Designing a nanobody against a HotDog ACOT-type domain-containing protein

The target was a HotDog ACOT-type domain-containing protein: MTSTTTVPPIEARMAEIVFPNHTNHMGTLFGGQALAWMDKAAFLAASRYARRAVVTARSEQVDFKLPIRQGQMVETIARVVSVGRSSIKVEVELIAEDLLSGARELCTRGHFVMIALDADGKPTSVPPLSTDADRAESD

The starting nanobody, numbered sequentially rather than by an antibody scheme, was: QVQLVESGGGLVQSGDSLRLSCTASGRTSGIRAMGWYRQAPGKRRELVADIFLGDDTEYADSVKGRFTISRDNTKDTVYLQMNSLKPEDTAVYYCNAWDSGLFQNYWGKGTQVTVSS

The predicted pose of the binder on its target:
């Protein structure tokens, strides 16, 4: 018997230590590396939500609020925030943590639109979110 | 190497409609989103409408119910139907295409839309 999960996961988390090869000469994380970590986390969240192959269709309004520095831990938190028929919008945050003090700061936030694909590579439907107005009337 | 060619802008009166079009050419196979952004003088460029692979759409709150984005895949063309135009919609409207490369946006040259009161 195959167990059925009735609520798809909506979050993925990754953790990385910022090493010198991730940073410029001032010890600040490259924006491109930050975006790569964010896209990977969005891919994980959307893949696990849809249980389908996914591709990134767009990244939106990435806001680099604070620099991230060598030696910090970065927790990348990706959450599914809305869905269409085949699209999955994922909000992604980078939170820097000082490993010694435990201080945490939100450093970067952005959104990624992921598209679920069937085995033929064509857009396919995803489960509806259970927490929005589209679901309230079925309760 | 994608080129975006826009058309349809102009001067209209409040309450009028306009239809913008944008055709993509070149290496379009990696494009999974196309859309419209606008920029008024002294303001940041803002999203107006997006259409994604699979035809899901997204709209800015300020245009929902008035603007409709659509696509003709046989021509690599997106349209923006703008109804019930207001002076606040006055801006340069830019077509945008986003390639599967993480950081590669393509922009058109923009077309002016001016809505007089």
């Amino acid at each position: 018997m195959t167990s059925t999960t009735t609520v798809p996961p909506i979050e993925a988390r990754m953790a990385e230590i910022v090493f010198p090869n991730h940073t410029n000469h001032m010890g600040t994380l490259f924006g491109g590396q930050a975006l790569a970590w964010m896209d990977k986390a969005a891919f994980l969240a959307a893949s696990r939500y849809a249980r389908r192959a996914v591709v990134t269709a767009r990244s939106e309004q990435v806001d680099f609020k604070l620099p991230i520095r060598q030696g910090q831990m970065v927790e990348t938190i990706a959450r599914v925030v809305s869905v269409g028929r085949s699209s999955i919008k994922v909000e992604v945050e980078l939170i820097a943590e000082d490993l010694l003090s435990g201080a945490r700061e939100l450093c970067t936030r952005g959104h990624f639109v992921m598209i679920a694909l069937d085995a033929d590579g064509k857009p396919t439907s995803v489960p509806p979110l259970s927490t929005d107005a589209d679901r309230a009337e079925s309760d | 190497q994608v080129q975006l060619v826009e058309s349809g802008g102009g001067l209209v009166q409040s309450g009028d409609s306009l239809r913008l079009s944008c055709t993509a050419s070149g290496r379009t196979s990696g494009i999974r989103a196309m859309g419209w952004y606008r920029q008024a003088p002294g303001k940041r460029r803002e999203l107006v409408a997006d259409i994604f692979l699979g035809d899901d759409t997204e709209y800015a709150d300020s245009v929902k119910g008035r603007f409709t984005i659509s696509r003709d895949n046989t021509k690599d063309t997106v349209y923006l139907q703008m109804n019930s135009l207001k002076p606040e919609d006055t801006a340069v409207y830019y077509c945008n295409a986003w390639d599967s490369g993480l950081f590669q946006n393509y922009w058109g040259k923009g077309t002016q839309v001016t809505v007089s009161s």

All structures, and all effects on binding drawn from them, were computed rather than measured.

1. With serine in place of Asp56 and aspartate in place of Phe103, the nanobody ranked far lower than the starting design, the first reference. Asp56, in CDR2, had lain against the target's Gly84–Ser87 loop, hydrogen-bonding to the backbone of Arg85, Ser86 and Ser87 and to the Ser87 side chain. Phe103, in CDR3, had touched the target's helical Leu35. The variant could not be placed reliably, and either mutation may have been responsible.

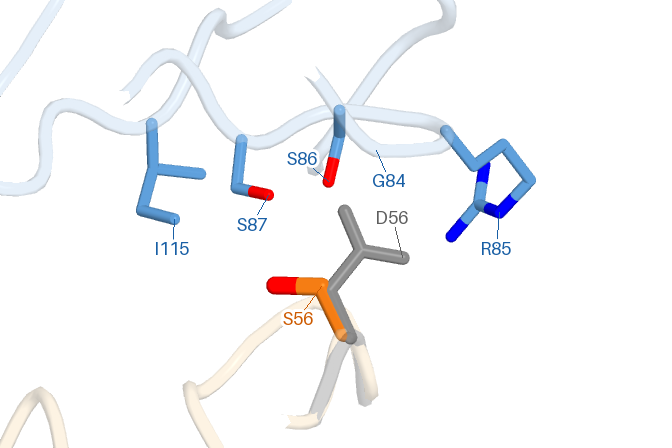
Serine (orange) in place of Asp56 (gray), overlaid on the reference pose, with target residues Gly84–Ser87 and Ile115 in blue. Only one of the repeated predictions is pictured each time, with dashes for its possible hydrogen bonds; the text follows the consensus of the predictions, so the two can differ.

2. Glutamine in place of Asp56, with leucine in place of Phe103, was predicted to destabilize the complex greatly. No dependable binding mode emerged. Keeping a polar group for the target loop and a hydrophobic one for the helix was apparently not enough.

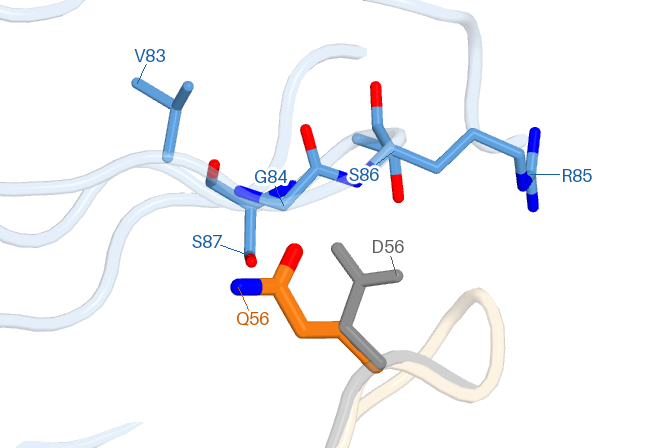
Glutamine in place of Asp56, overlaid on the reference pose beside target residues Val83–Ser87.

3. Asparagine in place of Asp50 and isoleucine in place of Leu53, both in CDR2, ranked higher. Asp50 had formed a salt bridge with target Arg58 but sat near the like charge of target Glu60. Neutral Asn50 hydrogen-bonded to Glu60 instead. Ile53 kept leucine's contact with target Ile115 and lost that with Pro123. In CDR3, Phe103 reached target Ala36 and Asn105 gained a hydrogen bond to Arg58. Relief of repulsion is a plausible explanation, although neither mutation was tested alone. Both were carried into the new reference.

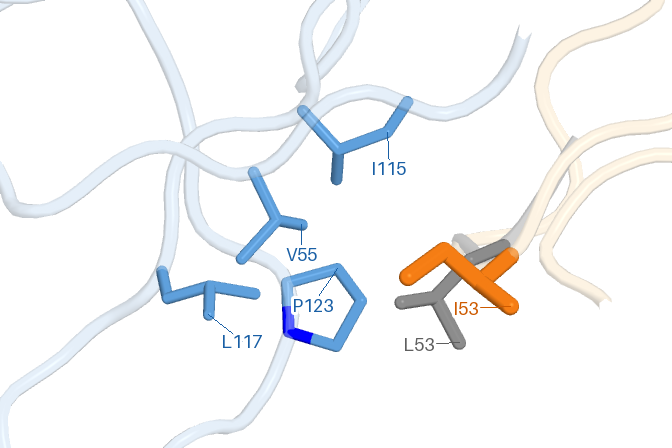
Isoleucine in place of Leu53, with target Val55, Ile115, Leu117 and Pro123.

4. A variant with isoleucine in place of Thr28 and tyrosine in place of Asp56 ranked lower. Position 28, in CDR1, made no lasting target contact in either form. Tyr56 kept most of the loop hydrogen bonds and reached target Ile115 and Pro123, but lost the Gly84 contact and the bond to the Ser87 backbone. Among other shifts, the nanobody's Asn50 switched from target Glu60 to Arg58. The added hydrophobic contact may not have repaid these disturbances.

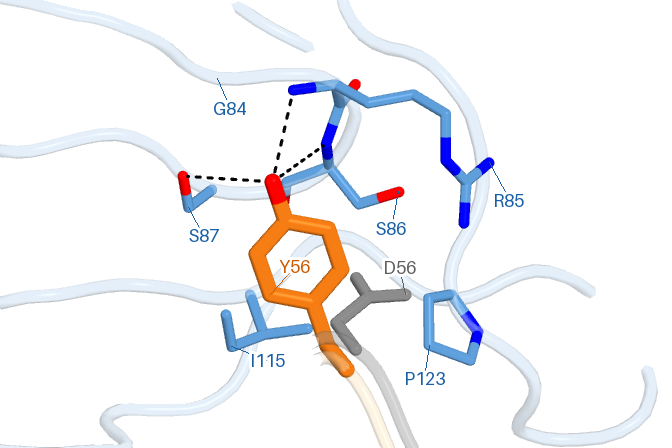
Tyrosine in place of Asp56 near target Gly84–Ser87, Ile115 and Pro123, with the reference overlaid on the variant's pose.

5. Phenylalanine in place of Asn50 was predicted to destabilize the complex severely. The ring rested against target Arg58 but could not replace the hydrogen bond to Glu60. Arg58 gained a salt bridge with the nanobody's Glu58 while losing its contact with Ala33 and its hydrogen bond with Asn96. The bulky ring probably displaced the arginine from these partners.

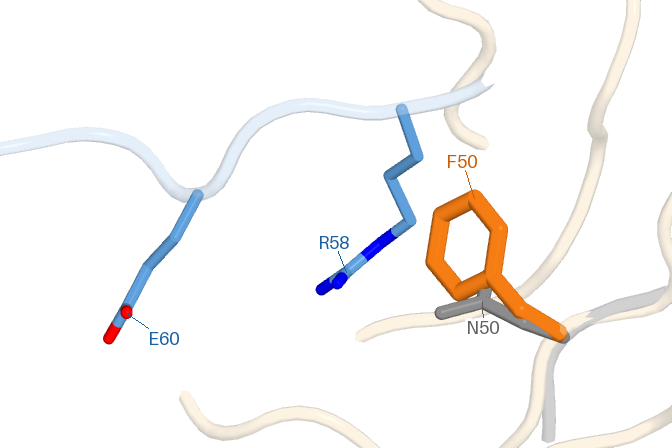
Phenylalanine in place of Asn50, with target Arg58 and Glu60.

6. Valine in place of Ile53 together with leucine in place of Phe103 ranked far lower. Val53 still touched target Ile115. Phe103 had spanned Leu35, Ala36 and Asp39 on the target helix, whereas leucine reached only Leu35. Framework Tyr37 gained a contact with target Arg58. Reduced coverage of the helix is a likely cost, though the smaller valine may also have contributed.

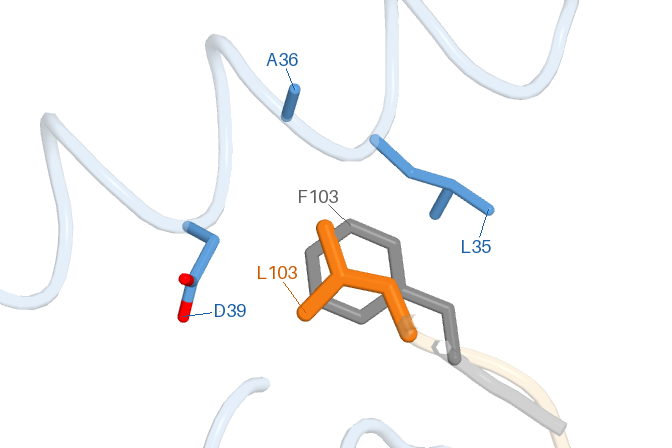
Leucine in place of Phe103, with target Leu35, Ala36 and Asp39.

7. The ranking fell steeply with glycine in place of Asp56 and methionine in place of Glu58. The modelled complex was too uncertain for new contacts to be read. Glycine has no side chain to offer the target loop, and methionine cannot reproduce Glu58's salt bridge with target Lys89. These losses presumably outweighed any relief from removing a negative charge near target Glu60.

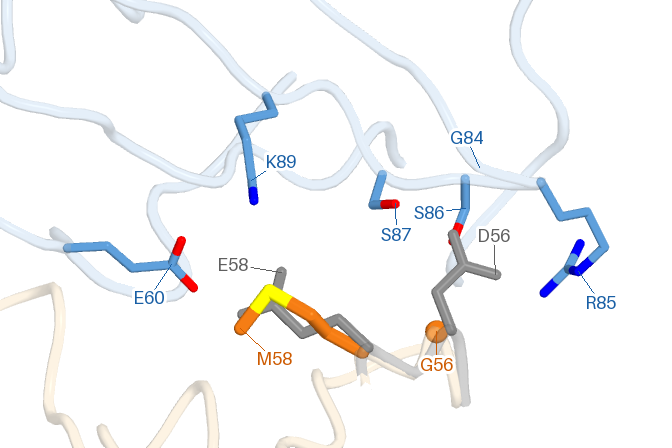
Glycine in place of Asp56 and methionine in place of Glu58, overlaid on the reference pose with target Glu60, Gly84–Ser87 and Lys89.

8. Glutamate in place of Gly54, paired with leucine in place of Phe103, ranked far below the reference. The backbone of Gly54, in CDR2, had hydrogen-bonded to target Arg85, and glycine permits backbone shapes that other residues adopt poorly. Leucine had already covered less of the helix in variant 6. Either effect could have mattered, but there was no trustworthy pose to distinguish them.

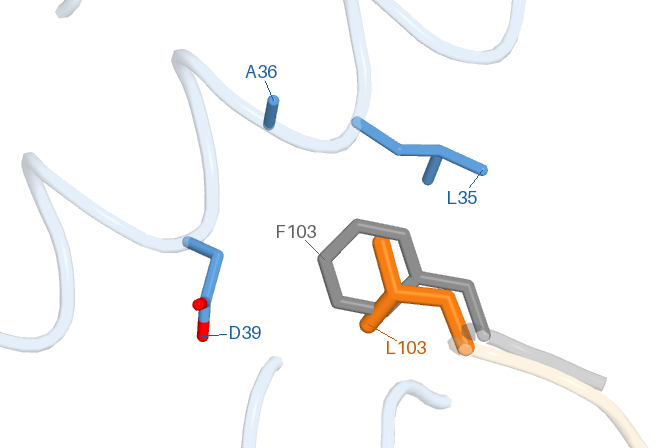
Leucine in place of Phe103, overlaid on the reference pose with target Leu35, Ala36 and Asp39.

9. Serine in place of Asn50 and aspartate in place of Ser100 brought a large predicted destabilization. The shorter Ser50 lost the hydrogen bond to target Glu60 and only grazed Arg58. In CDR3, Ser100 had touched target Thr56, but aspartate found no steady partner. The nanobody's Ala33 also parted from target Ala57 and Arg58, and Asn96 lost its bond to Arg58, suggesting a general loosening along this strand.

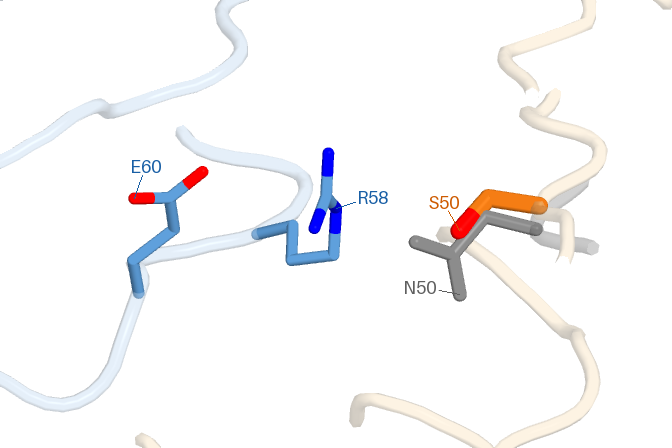
Serine in place of Asn50, with target Arg58 and Glu60.

10. With glutamine in place of both Asp56 and Asn105, the variant ranked much lower. Its position on the target was unresolved. Each mutation lengthened a side chain that had made hydrogen bonds, Asp56 to the target loop and Asn105 to target Arg58, and the first also removed a charge. Because such bonds depend on distance and direction, the extra length may have spoiled them.

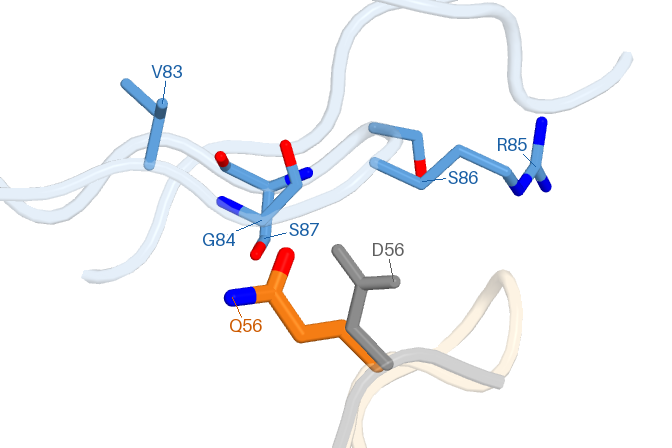
Glutamine in place of Asp56, superimposed on the reference pose with target Val83–Ser87.

11. Tyrosine in place of Trp98, in CDR3, was predicted to stabilize the complex. Tryptophan had lain along target Ala57, Arg58 and Ser59. Tyrosine gave up Ala57, kept the other two contacts and added a hydrogen bond to Ser59, while nearby Ser100 gained one to the backbone of target Thr56. The smaller ring with its hydroxyl seemed to suit this partly polar strand better. The variant became the reference, retaining Asn50 and Ile53.

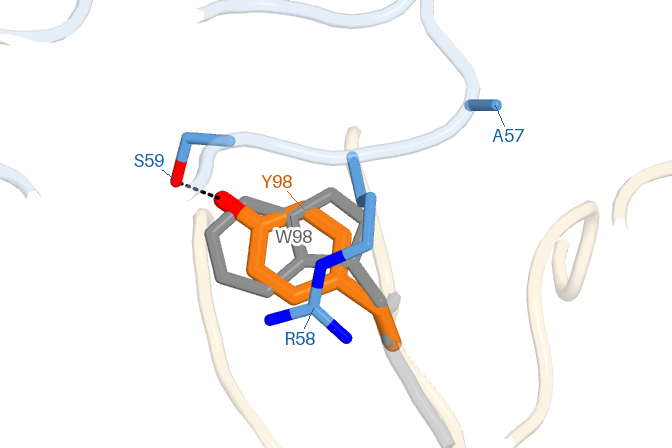
Tyrosine in place of Trp98, with target Ala57, Arg58 and Ser59.

12. Combining leucine in place of Phe52 with methionine in place of Glu58 gave a far lower ranking. Phe52, in CDR2, had bridged target Arg58, Val113 and Ile115, of which leucine retained only Ile115. Met58 lost the salt bridge to target Lys89 and merely brushed that residue and Glu60. The bond from Asn50 to target Glu60 also disappeared. Both packing and charge pairing suffered, and their costs could not be separated.

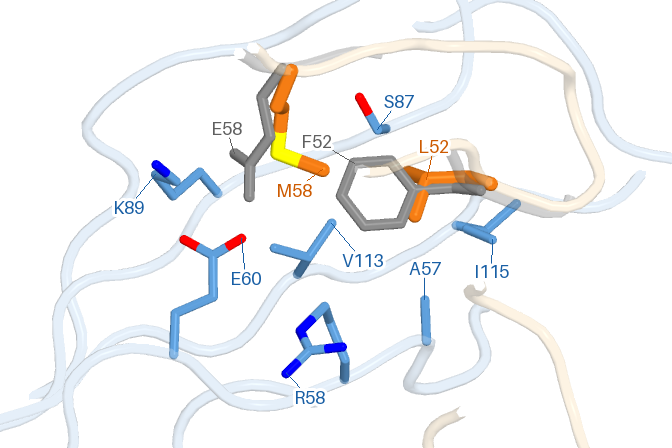
Leucine in place of Phe52 and methionine in place of Glu58, with target residues including Arg58, Glu60, Lys89, Val113 and Ile115.

13. Tryptophan in place of Asn50 and leucine in place of Ile53 were predicted to destabilize the complex strongly. No reliable arrangement was found. Leucine, like isoleucine, had contacted target Ile115 when present in the starting design, so suspicion falls mainly on tryptophan. Like phenylalanine in variant 5, it may have been too large for the site where asparagine bonded to target Glu60.

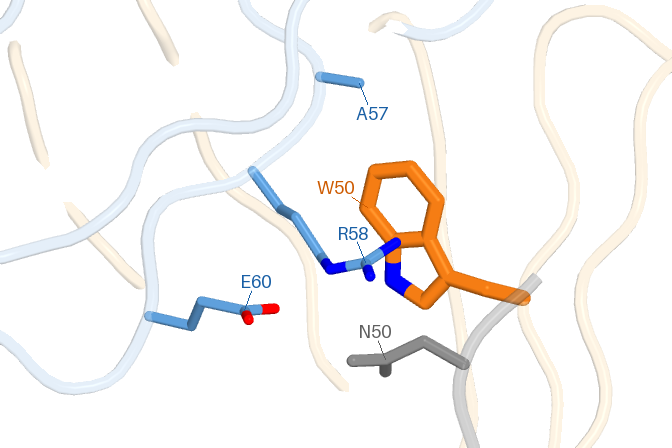
Tryptophan in place of Asn50, with target Ala57, Arg58 and Glu60.

14. Tyrosine in place of Ala33, in CDR1, ranked far lower. The alanine methyl group had fitted against target Ala57 and Arg58, and the variant could not be docked with confidence. There was probably no room for an aromatic ring so close to the strand.

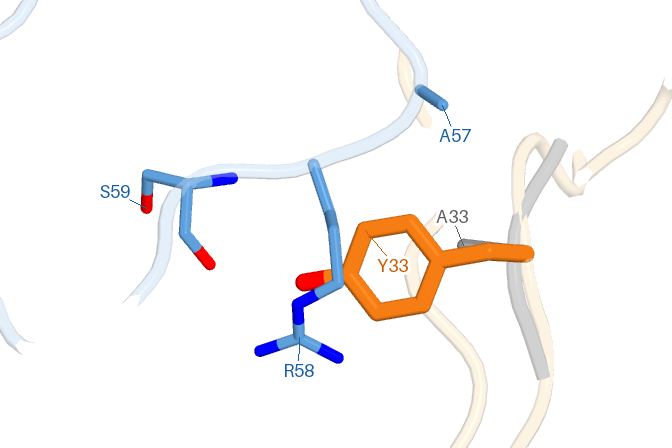
Tyrosine in place of Ala33, overlaid on the reference pose with target Ala57, Arg58 and Ser59.

15. Tyrosine in place of Asp56, this time alone, ranked lower. As in variant 4, it reached target Ile115 and Pro123 but gave up Gly84 and the hydrogen bond to the Ser87 backbone. The nanobody also lost the bond from Asn50 to target Glu60 and the salt bridge from Glu58 to target Lys89. A compact carboxylate appeared to fit the loop better, leaving neighboring polar contacts intact.

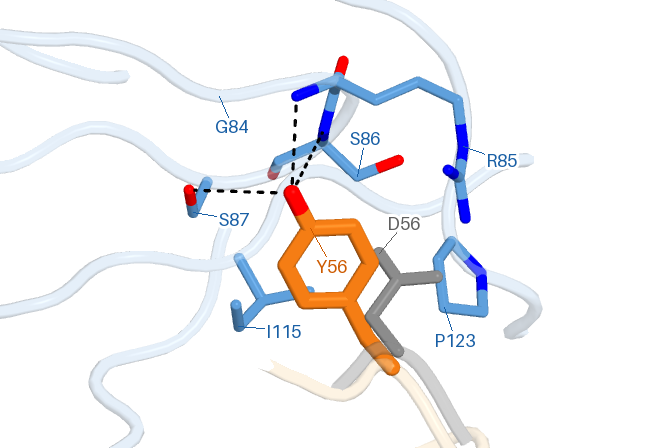
Tyrosine in place of Asp56 beside target Gly84–Ser87, Ile115 and Pro123, with the reference superimposed on the variant's pose.

The best design was variant 11, which ranked far higher than the starting nanobody. It carried asparagine in place of Asp50, isoleucine in place of Leu53 and tyrosine in place of Trp98.

Its sequence was: QVQLVESGGGLVQSGDSLRLSCTASGRTSGIRAMGWYRQAPGKRRELVANIFIGDDTEYADSVKGRFTISRDNTKDTVYLQMNSLKPEDTAVYYCNAYDSGLFQNYWGKGTQVTVSS

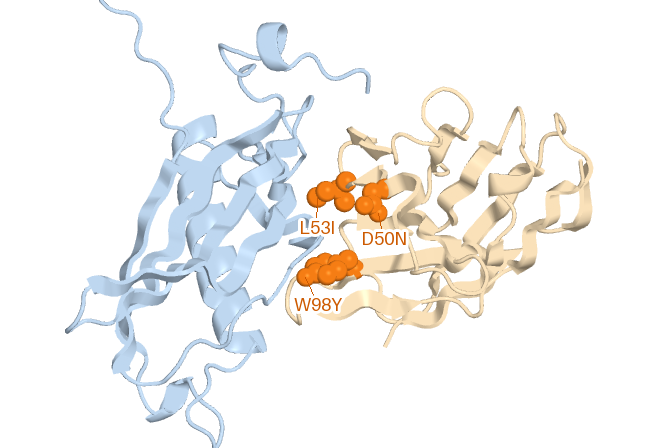
The final complex, with the target pale blue, the nanobody pale orange and the side chains that differ from the start as orange spheres.

The predictions favor a binder that engages the target's Val55–Glu60 strand with closely sized side chains. On the nanobody, these are Arg32 bonding to the strand's backbone, a small Ala33, a neutral amide at position 50 facing target Glu60, and hydroxyl-bearing Tyr98 and Ser100. Tyr37, Asn96 and Asn105 supply hydrogen bonds to target Arg58. Beyond the strand, the models favor Asp56 against the target's Gly84–Ser87 loop and Glu58 paired with target Lys89. Hydrophobic contact comes from Phe52 and Ile53 around target Ile115, and from Phe103 on the helix.

The clearest things to avoid, judging from single mutations, are bulky rings at nanobody positions 33 and 50 and tyrosine at 56. The predictions also disfavor the other tested replacements of Asp56, leucine at 52 or 103, methionine at 58, acidic residues at 54 or 100, and glutamine at 105, though that evidence comes only from paired mutations.